Changing a minibinder against a CopG family regulator

The target is a CopG family transcriptional regulator from Bacillota, and the sequence used may be a single domain of it.

Target sequence: MTEQNQEEFQLEISEKASELIEQYAKKTNRKPEDVIEYVLTEFLQNQLHVIEKRAKEVDEPMDKLVSMQFERVLEYLNSQTES

Its binding site is helical. Hydrophobic residues such as I36, L40, F43, L44, L48, M62 and V66 are accompanied by acidic ones, including E22, E33, E37 and E52. The 84-residue binder meets this surface with its second and third helices.

Starting binder: MSVIERLELEIEEAAKRGDWEEFKRLLRELALEIIEEYKEEVEEIEEEGENAEEKEKEALRELIAKILGAIATSLTIYRQAQQQ

This is the structural model for those sequences.
């Protein structure tokens, strides 16, 4: 019964993240599927402890913390290709 | 049982043991399996050709939502297991 709110949140975040992935793929002349595999591999390797630590510090839903950190990583990657 | 369902069970078991490195390894494997399903879908979309660009964008959004949801669910399970 409450899955509707989770789906709306995930669709909003996935829209922003997909735009950042497509932007990075275009800048680096890579396919989006190759970009997402690369980003997720690095994210799962290097970012989960950051999210876990943050979850202890703030009272925010885990899906929000995960999505925000993923978006931040994508923004960082895109900022590096503009210089 | 599918590979994804097996991985989800193994992730829960690693969380109960507090085995962070195994949990991360399994979650990475789960994400890679989901990405493989996405790659297969993209191949089918490109073979059909009609509205491929729009359909691929929708598939990517769905992939991201599915993977981020799986990560959040797994981390929630891990954290709950540690709060015992």
């Amino acid at each position: 019964m409450t899955e509707q709110n989770q789906e709306e949140f995930q669709l909003e975040i996935s829209e922003k993240a997909s735009e950042l992935i497509e932007q990075y793929a275009k800048k680096t002349n890579r396919k989006p599927e190759d970009v997402i595999e690369y980003v997720l591999t690095e994210f799962l390797q290097n970012q989960l402890h950051v999210i876990e630590k943050r979850a202890k510090e703030v009272d925010e839903p885990m899906d929000k913390l995960v999505s925000m950190q993923f978006e931040r990583v994508l923004e960082y990657l895109n900022s590096q290709t503009e210089s | 049982m599918s590979v994804i369902e097996r991985l989800e069970l193994e992730i829960e078991e690693a969380a109960k043991r507090g085995d962070w490195e195994e949990f991360k390894r399994l979650l990475r494997e789960l994400a890679l399996e989901i990405i493989e399903e996405y790659k297969e879908e993209v191949e089918e979309i490109e073979e059909e050709g009609e509205n491929a660009e729009e359909k691929e964008k929708e598939a990517l959004r769905e992939l991201i939502a599915k993977i981020l949801g799986a990560i959040a669910t797994s981390l929630t399970i891990y954290r709950q297991a540690q709060q015992q």

All structures and binding changes here are computed predictions, not measurements. Each mutant is built on and compared with the reference, the best design so far, which is initially the starting binder. Changes are always to the binder.

1. For K39I with L60Y, the predicted change in binding is a large decrease. In helix 2, K39 touches target E33 and forms a salt bridge with E37, whereas isoleucine makes no steady contact. In helix 3, the tyrosine keeps target S18 but trades E22 for P32 and I36. Binder Y38, K57 and R79 also lose contacts, suggesting a disturbance across the interface. The reference stays.

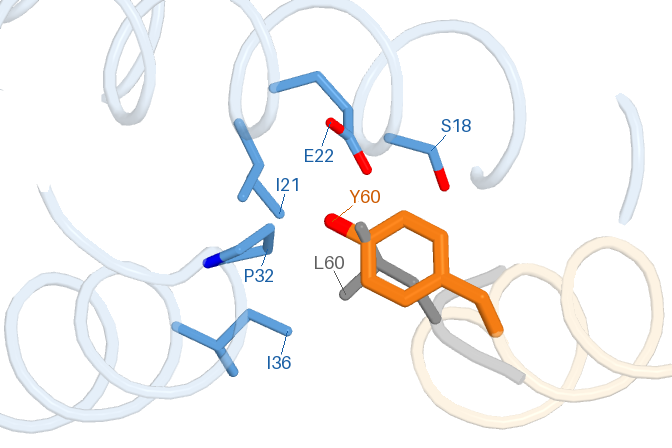
L60Y is shown near target S18, E22, P32 and I36, with the old side chain gray, the new one orange and target residues blue. Only one of the repeated predictions is pictured each time, with dashes for its possible hydrogen bonds; the text goes by what most predictions agree on, which may be fewer bonds.

2. If K57N and L75K are made, binding is likely to be much poorer. Both lie in helix 3. The shorter asparagine hardly reaches target E22. Lysine 75 keeps the leucine's contact with target M62 and adds a salt bridge to E52, but binder K39 loses its own to E37. A charge beside hydrophobic M62 may cost more than the new pairing returns. Neither change is kept.

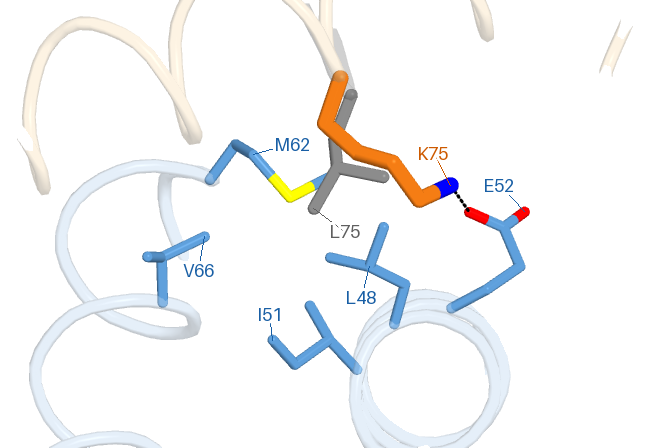
L75K is shown with target L48, I51, E52, M62 and V66.

3. Carrying W20Q and I71T, the binder is expected to attach less firmly. W20, in helix 2, rests against target L48, while glutamine only grazes E52. I71, in helix 3, reaches target F43, L44 and V66, while threonine retains just V66. Both changes withdraw nonpolar surface from the hydrophobic patch, a plausible reason for the decline. The reference stands.

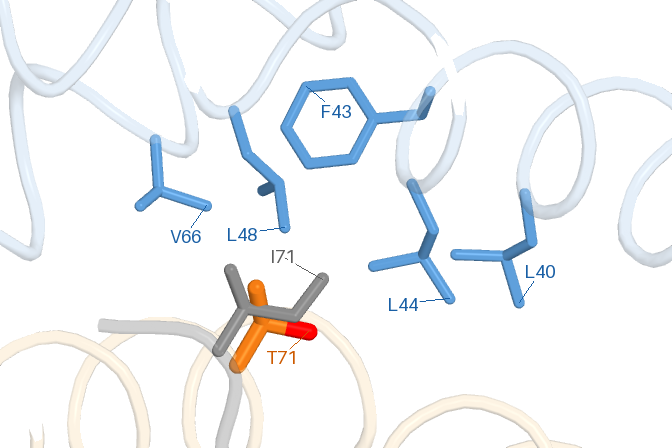
I71T is shown with target L40, F43, L44, L48 and V66.

4. I64V with R79M makes predicted binding stronger. In helix 3, valine keeps target S14 and S18 but gives up A17 and I21. Methionine loses the arginine's hydrogen bond to the backbone of target A55, yet lays its flexible, nonpolar chain along E52, A55 and K56. Binder L60 gains target P32 and L75 gains I51, though some other contacts fade. The helix may settle more comfortably, but the credit cannot be divided. This mutant becomes the reference.

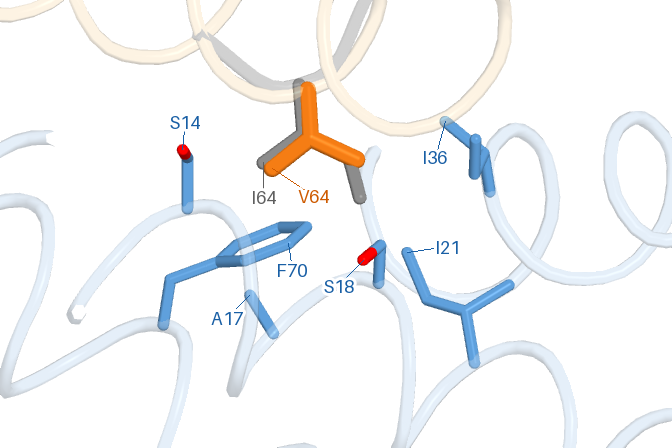
I64V is shown with target S14, A17, S18, I21, I36 and F70.

5. For I35K with L63V, the model predicts essentially no change in binding. Position 35, in helix 2, keeps target I36 and swaps E37 for E33, without forming a salt bridge. The smaller valine in helix 3 nearly loses I36. New contacts elsewhere, such as binder L60 with target I21, may compensate. The reference is retained.

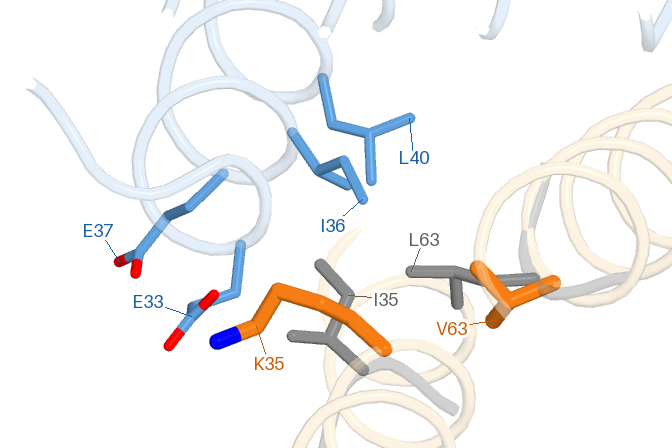
I35K and L63V are shown with target E33, I36, E37 and L40.

6. With W20H and L75Y, binding is likely to be poorer. Both new side chains hydrogen-bond to target E52. However, the histidine gives up the tryptophan's contact with target L48, and the tyrosine, while reaching L48 and keeping M62, loses I51. Hydrogen bonds to a glutamate that water can already satisfy may be poor payment for the original hydrophobic fit. Both changes are dropped.

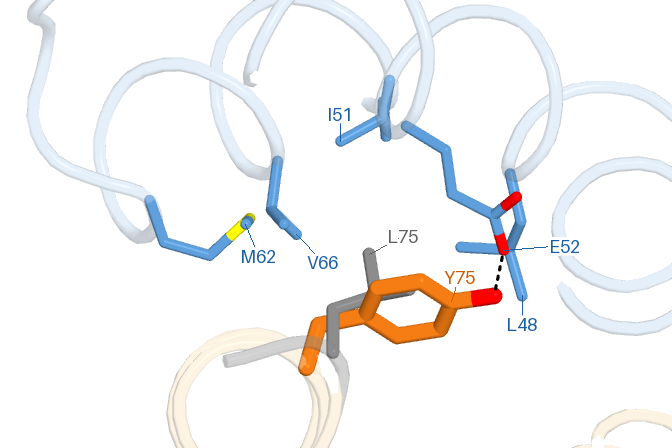
L75Y is shown with target L48, I51, E52, M62 and V66.

7. Carrying E21L and K39M, the binder should attach about as firmly in the model. Position 21, in helix 2, has no steady target contact with either side chain. In this reference K39 lies against target E33 without a steady salt bridge, and methionine preserves that contact. Length may therefore matter more than charge here. The reference stays.

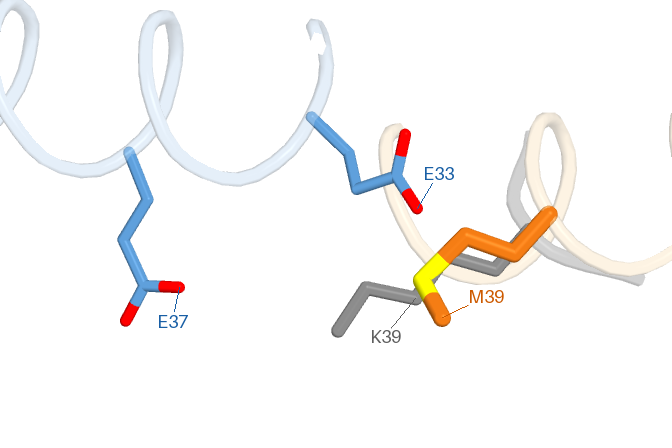
K39M is shown with target E33 and E37.

8. L60K with A65F makes predicted binding much weaker. Lysine forms a salt bridge with target E22 and keeps P32, but loses S18. Also in helix 3, A65 only brushes target S14, whereas phenylalanine meets Q10, L11 and S14. The added contacts do not explain the decline, although the ring may crowd the interface or the lysine may sit poorly in a partly nonpolar spot. Neither is carried forward.

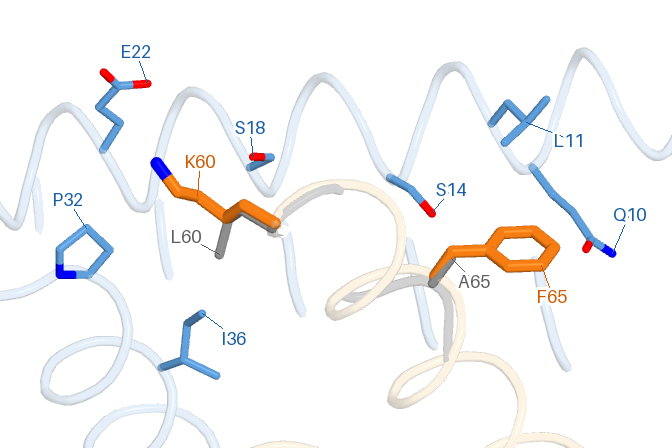
L60K and A65F are shown with target Q10, L11, S14, S18, E22, P32 and I36.

9. For E21T with I35H, the computed change in binding is a decrease. Position 21 again stays clear of the target. Histidine 35 keeps target I36 and hydrogen-bonds to the backbone of E33, but loses E37, as does binder L32. Since lysine was tolerated in mutant 5, the rigid ring is a likelier problem than polarity. Threonine may also make helix 2 less stable. The reference holds.

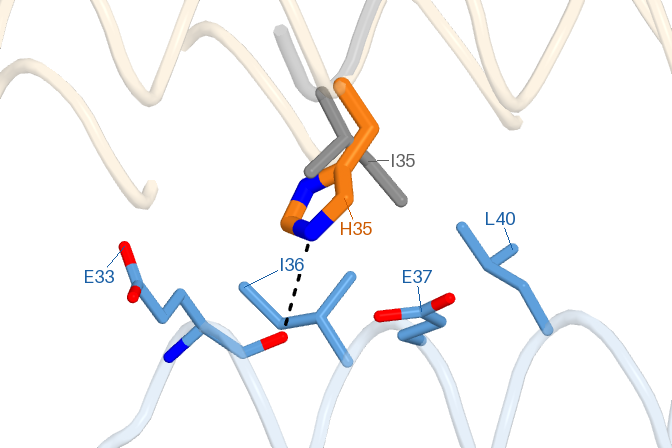
I35H is shown with target E33, I36, E37 and L40.

10. If A31V and K57R are made, binding is likely to be poorer. In helix 2, valine turns the alanine's glancing touch on target L40 into a full contact. Arginine, like the reference's lysine, scarcely reaches target E22. No contact is lost, so the cause is unclear, but a branched side chain at 31 may hold the helices apart. The reference is unchanged.

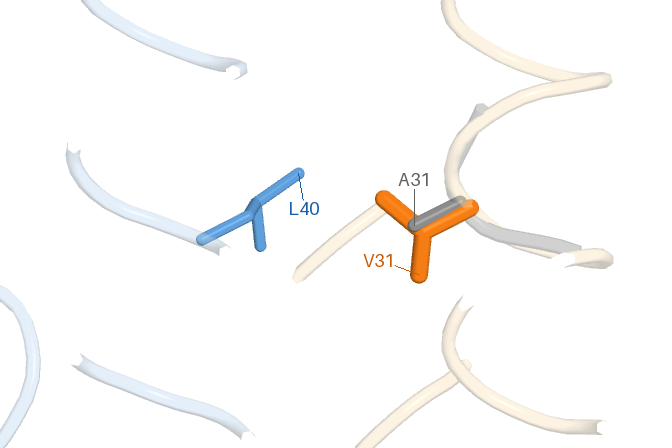
A31V is shown with target L40.

11. Carrying K39R and I71H, the binder is predicted to attach with similar firmness. Arginine keeps target E33 and forms salt bridges with D34 and E37. Histidine keeps target L44 and V66 but loses F43, while binder L27 and R28 come away from L44. The charge pairs may offset a less snug hydrophobic fit. Neither change is adopted.

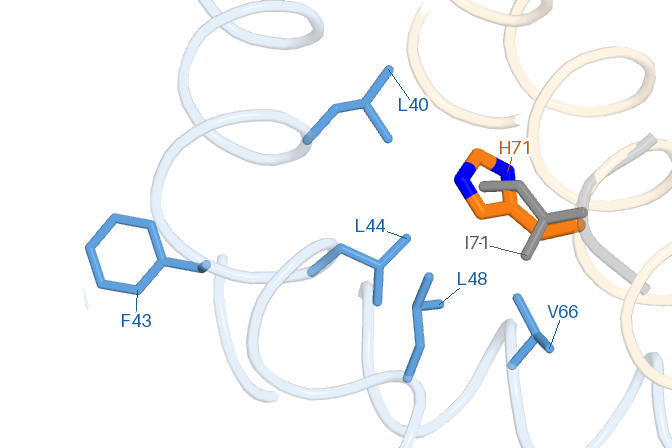
I71H is shown with target L40, F43, L44, L48 and V66.

12. R28V with I71F makes modelled binding much weaker. In helix 2, valine still touches target L44, as the arginine does. Phenylalanine keeps target F43 and L44 but exchanges V66 for L40, and binder V64 loses target S18. The large ring may fit the isoleucine's space badly, though shortening R28 could also be responsible. The reference stays.

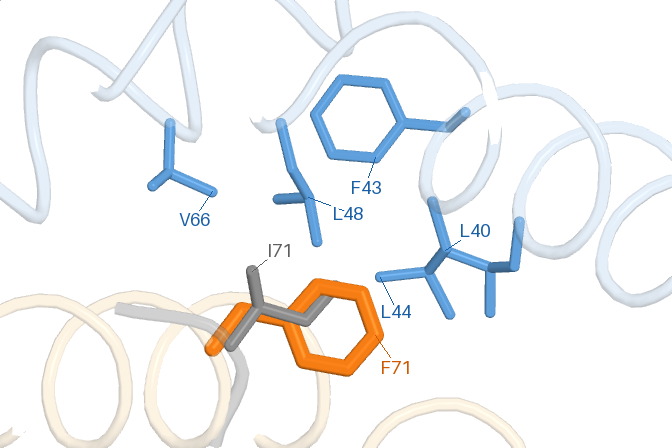
I71F is shown with target L40, F43, L44, L48 and V66.

13. For K24V with A31G, the predicted change in binding is an increase. In helix 2, K24 only skims target L44, Q45 and L48, whereas valine sits against L44. Glycine, like alanine, hardly meets target L40. Binder R28 gains target T41 and L75 gains L48 and E52, although I67 loses L40. A nonpolar group at 24 and less bulk at 31 may together let the helices seat better. This mutant becomes the reference.

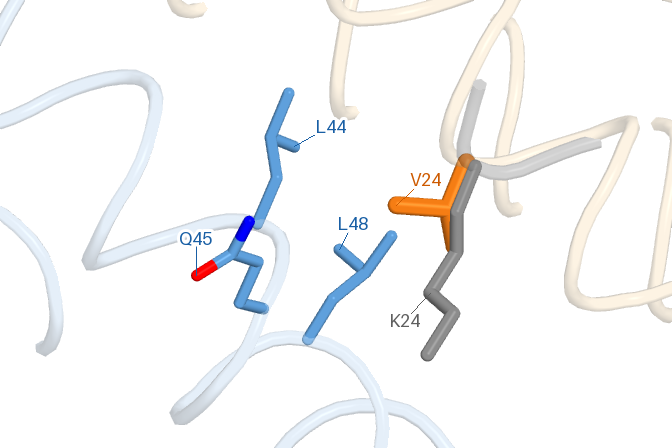
K24V is shown with target L44, Q45 and L48.

14. With L26A and Y78W, binding is likely to be comparable. Position 26, in helix 2, makes no steady target contact before or after. In helix 3, Y78 just grazes target E52, and tryptophan hydrogen-bonds to it, while binder R28 loses target T41. A bond at the edge of the interface may be worth little. The reference is retained.

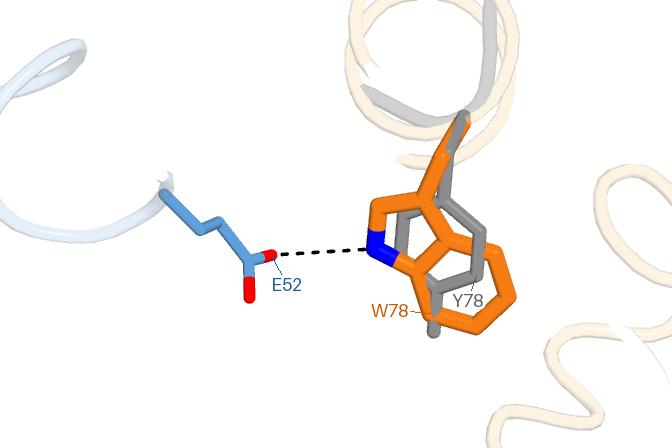
Y78W is shown with target E52.

15. Carrying Y38R and L75Y, the binder is expected to attach far less firmly. Arginine, in helix 2, loses the tyrosine's contact with target E33 despite its complementary charge. Tyrosine 75 hydrogen-bonds to the backbone of target L48 and still touches L48 and M62, but loses I51 and E52. Binder M79 also loses E52. As in mutant 6, the ring seems to fit less well than leucine. Both changes are discarded.

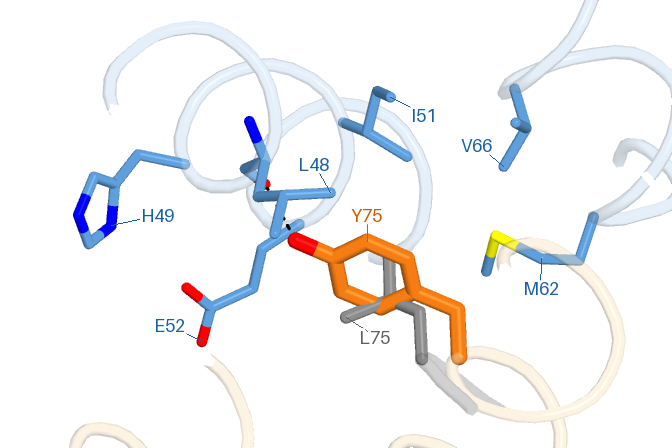
L75Y is shown with target L48, H49, I51, E52, M62 and V66.

16. T76I with Y78W leaves predicted binding about the same. In helix 3, isoleucine makes a fuller contact with target M62 than threonine does. The tryptophan lies against target E52 and hydrogen-bonds to it, while binder M79 loses target K56. These peripheral gains and losses may cancel. The reference stands.

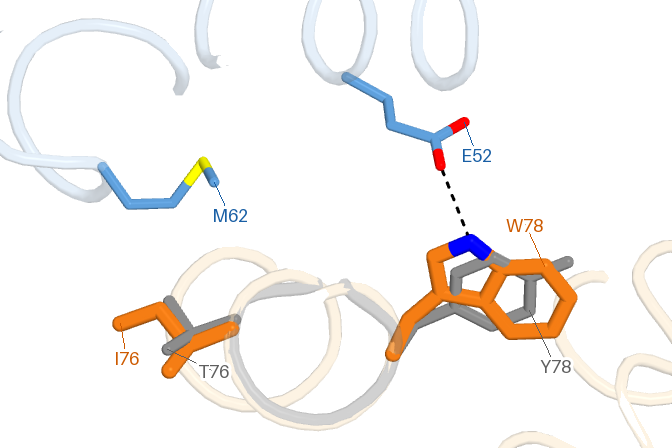
Y78W and T76I are shown with target E52 and M62.

17. For E43K with Y78W, the computed change in binding is negligible. Binder position 43, in helix 2, has no steady target contact with either charge. The tryptophan again touches and hydrogen-bonds to target E52. Its similar result alongside different partner changes suggests that this bond adds little. The reference stays.

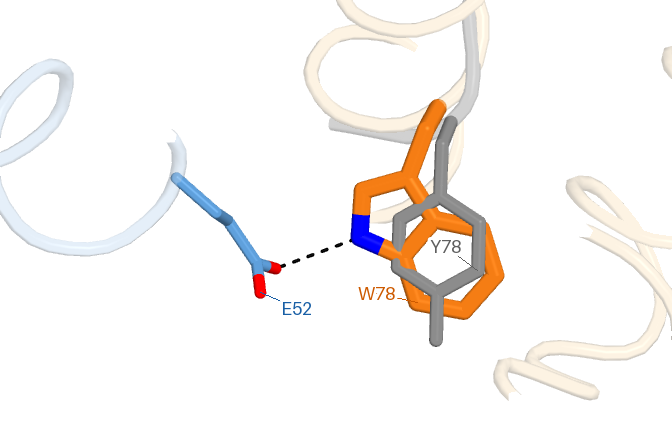
Y78W is shown with target E52.

18. If L60Y and T76D are made, binding is likely to be comparable. Tyrosine keeps target S18, E22 and P32, adds I21 and hydrogen-bonds to the backbone of S18. Aspartate meets target M62, while binder R61 loses target E15 and V64 trades S14 for I21. Tyrosine is thus tolerable here, so the decline in mutant 1 may reflect K39I or the different reference. Neither change is kept.

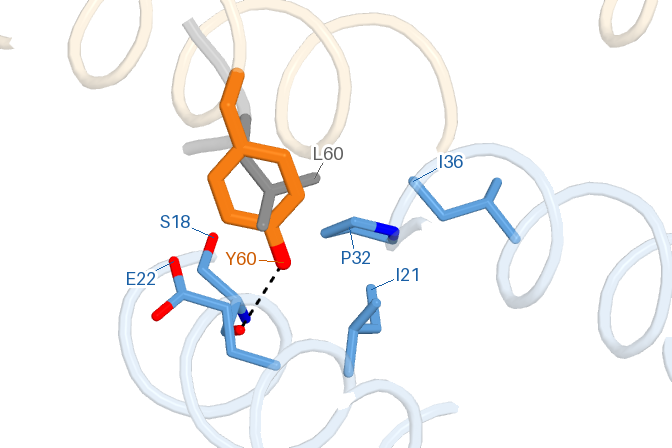
L60Y is shown with target S18, I21, E22, P32 and I36.

The best design overall is mutant 13, which carries K24V, A31G, I64V and R79M. It is predicted to bind far better than the starting binder, with a confidently modelled interface.

Final binder: MSVIERLELEIEEAAKRGDWEEFVRLLRELGLEIIEEYKEEVEEIEEEGENAEEKEKEALRELVAKILGAIATSLTIYMQAQQQ

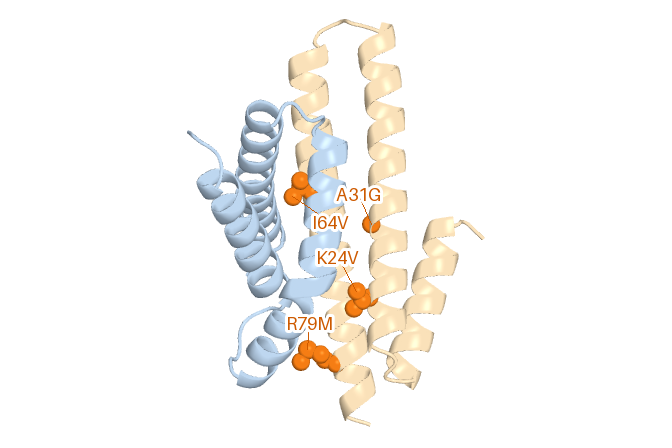
The final complex is shown with the target pale blue, the binder pale orange and the side chains that differ from the start as orange spheres.

The predictions favor a well-fitted hydrophobic center. Binder W20 covers target L48, V24 and L27 meet L44, I71 sits among F43, L44 and V66, and L75 spans L48, I51, E52 and M62. Binder L68 and A72 cover the neighboring surface from target M62 to F70. Every mutant replacing W20 or L75 fares worse, and isoleucine remains the safest choice at 71, with histidine tolerated alongside K39R.

Around this center, the predictions favor valine at 24 with glycine at 31, and valine at 64 with methionine at 79. Because changes come in pairs, no single one is proven responsible. Near target E33, a long side chain suits binder position 39, whether lysine, arginine or methionine. Position 60 accepts leucine or, in the later reference, tyrosine.

The predictions discourage extra bulk at binder positions 31 and 65, phenylalanine or threonine at 71, and trading hydrophobic fit for a salt bridge or hydrogen bond. Added polar contacts with the target's glutamates bring no net predicted gain in any mutant, and the changes tried at binder positions 76 and 78 leave predicted binding much as it is.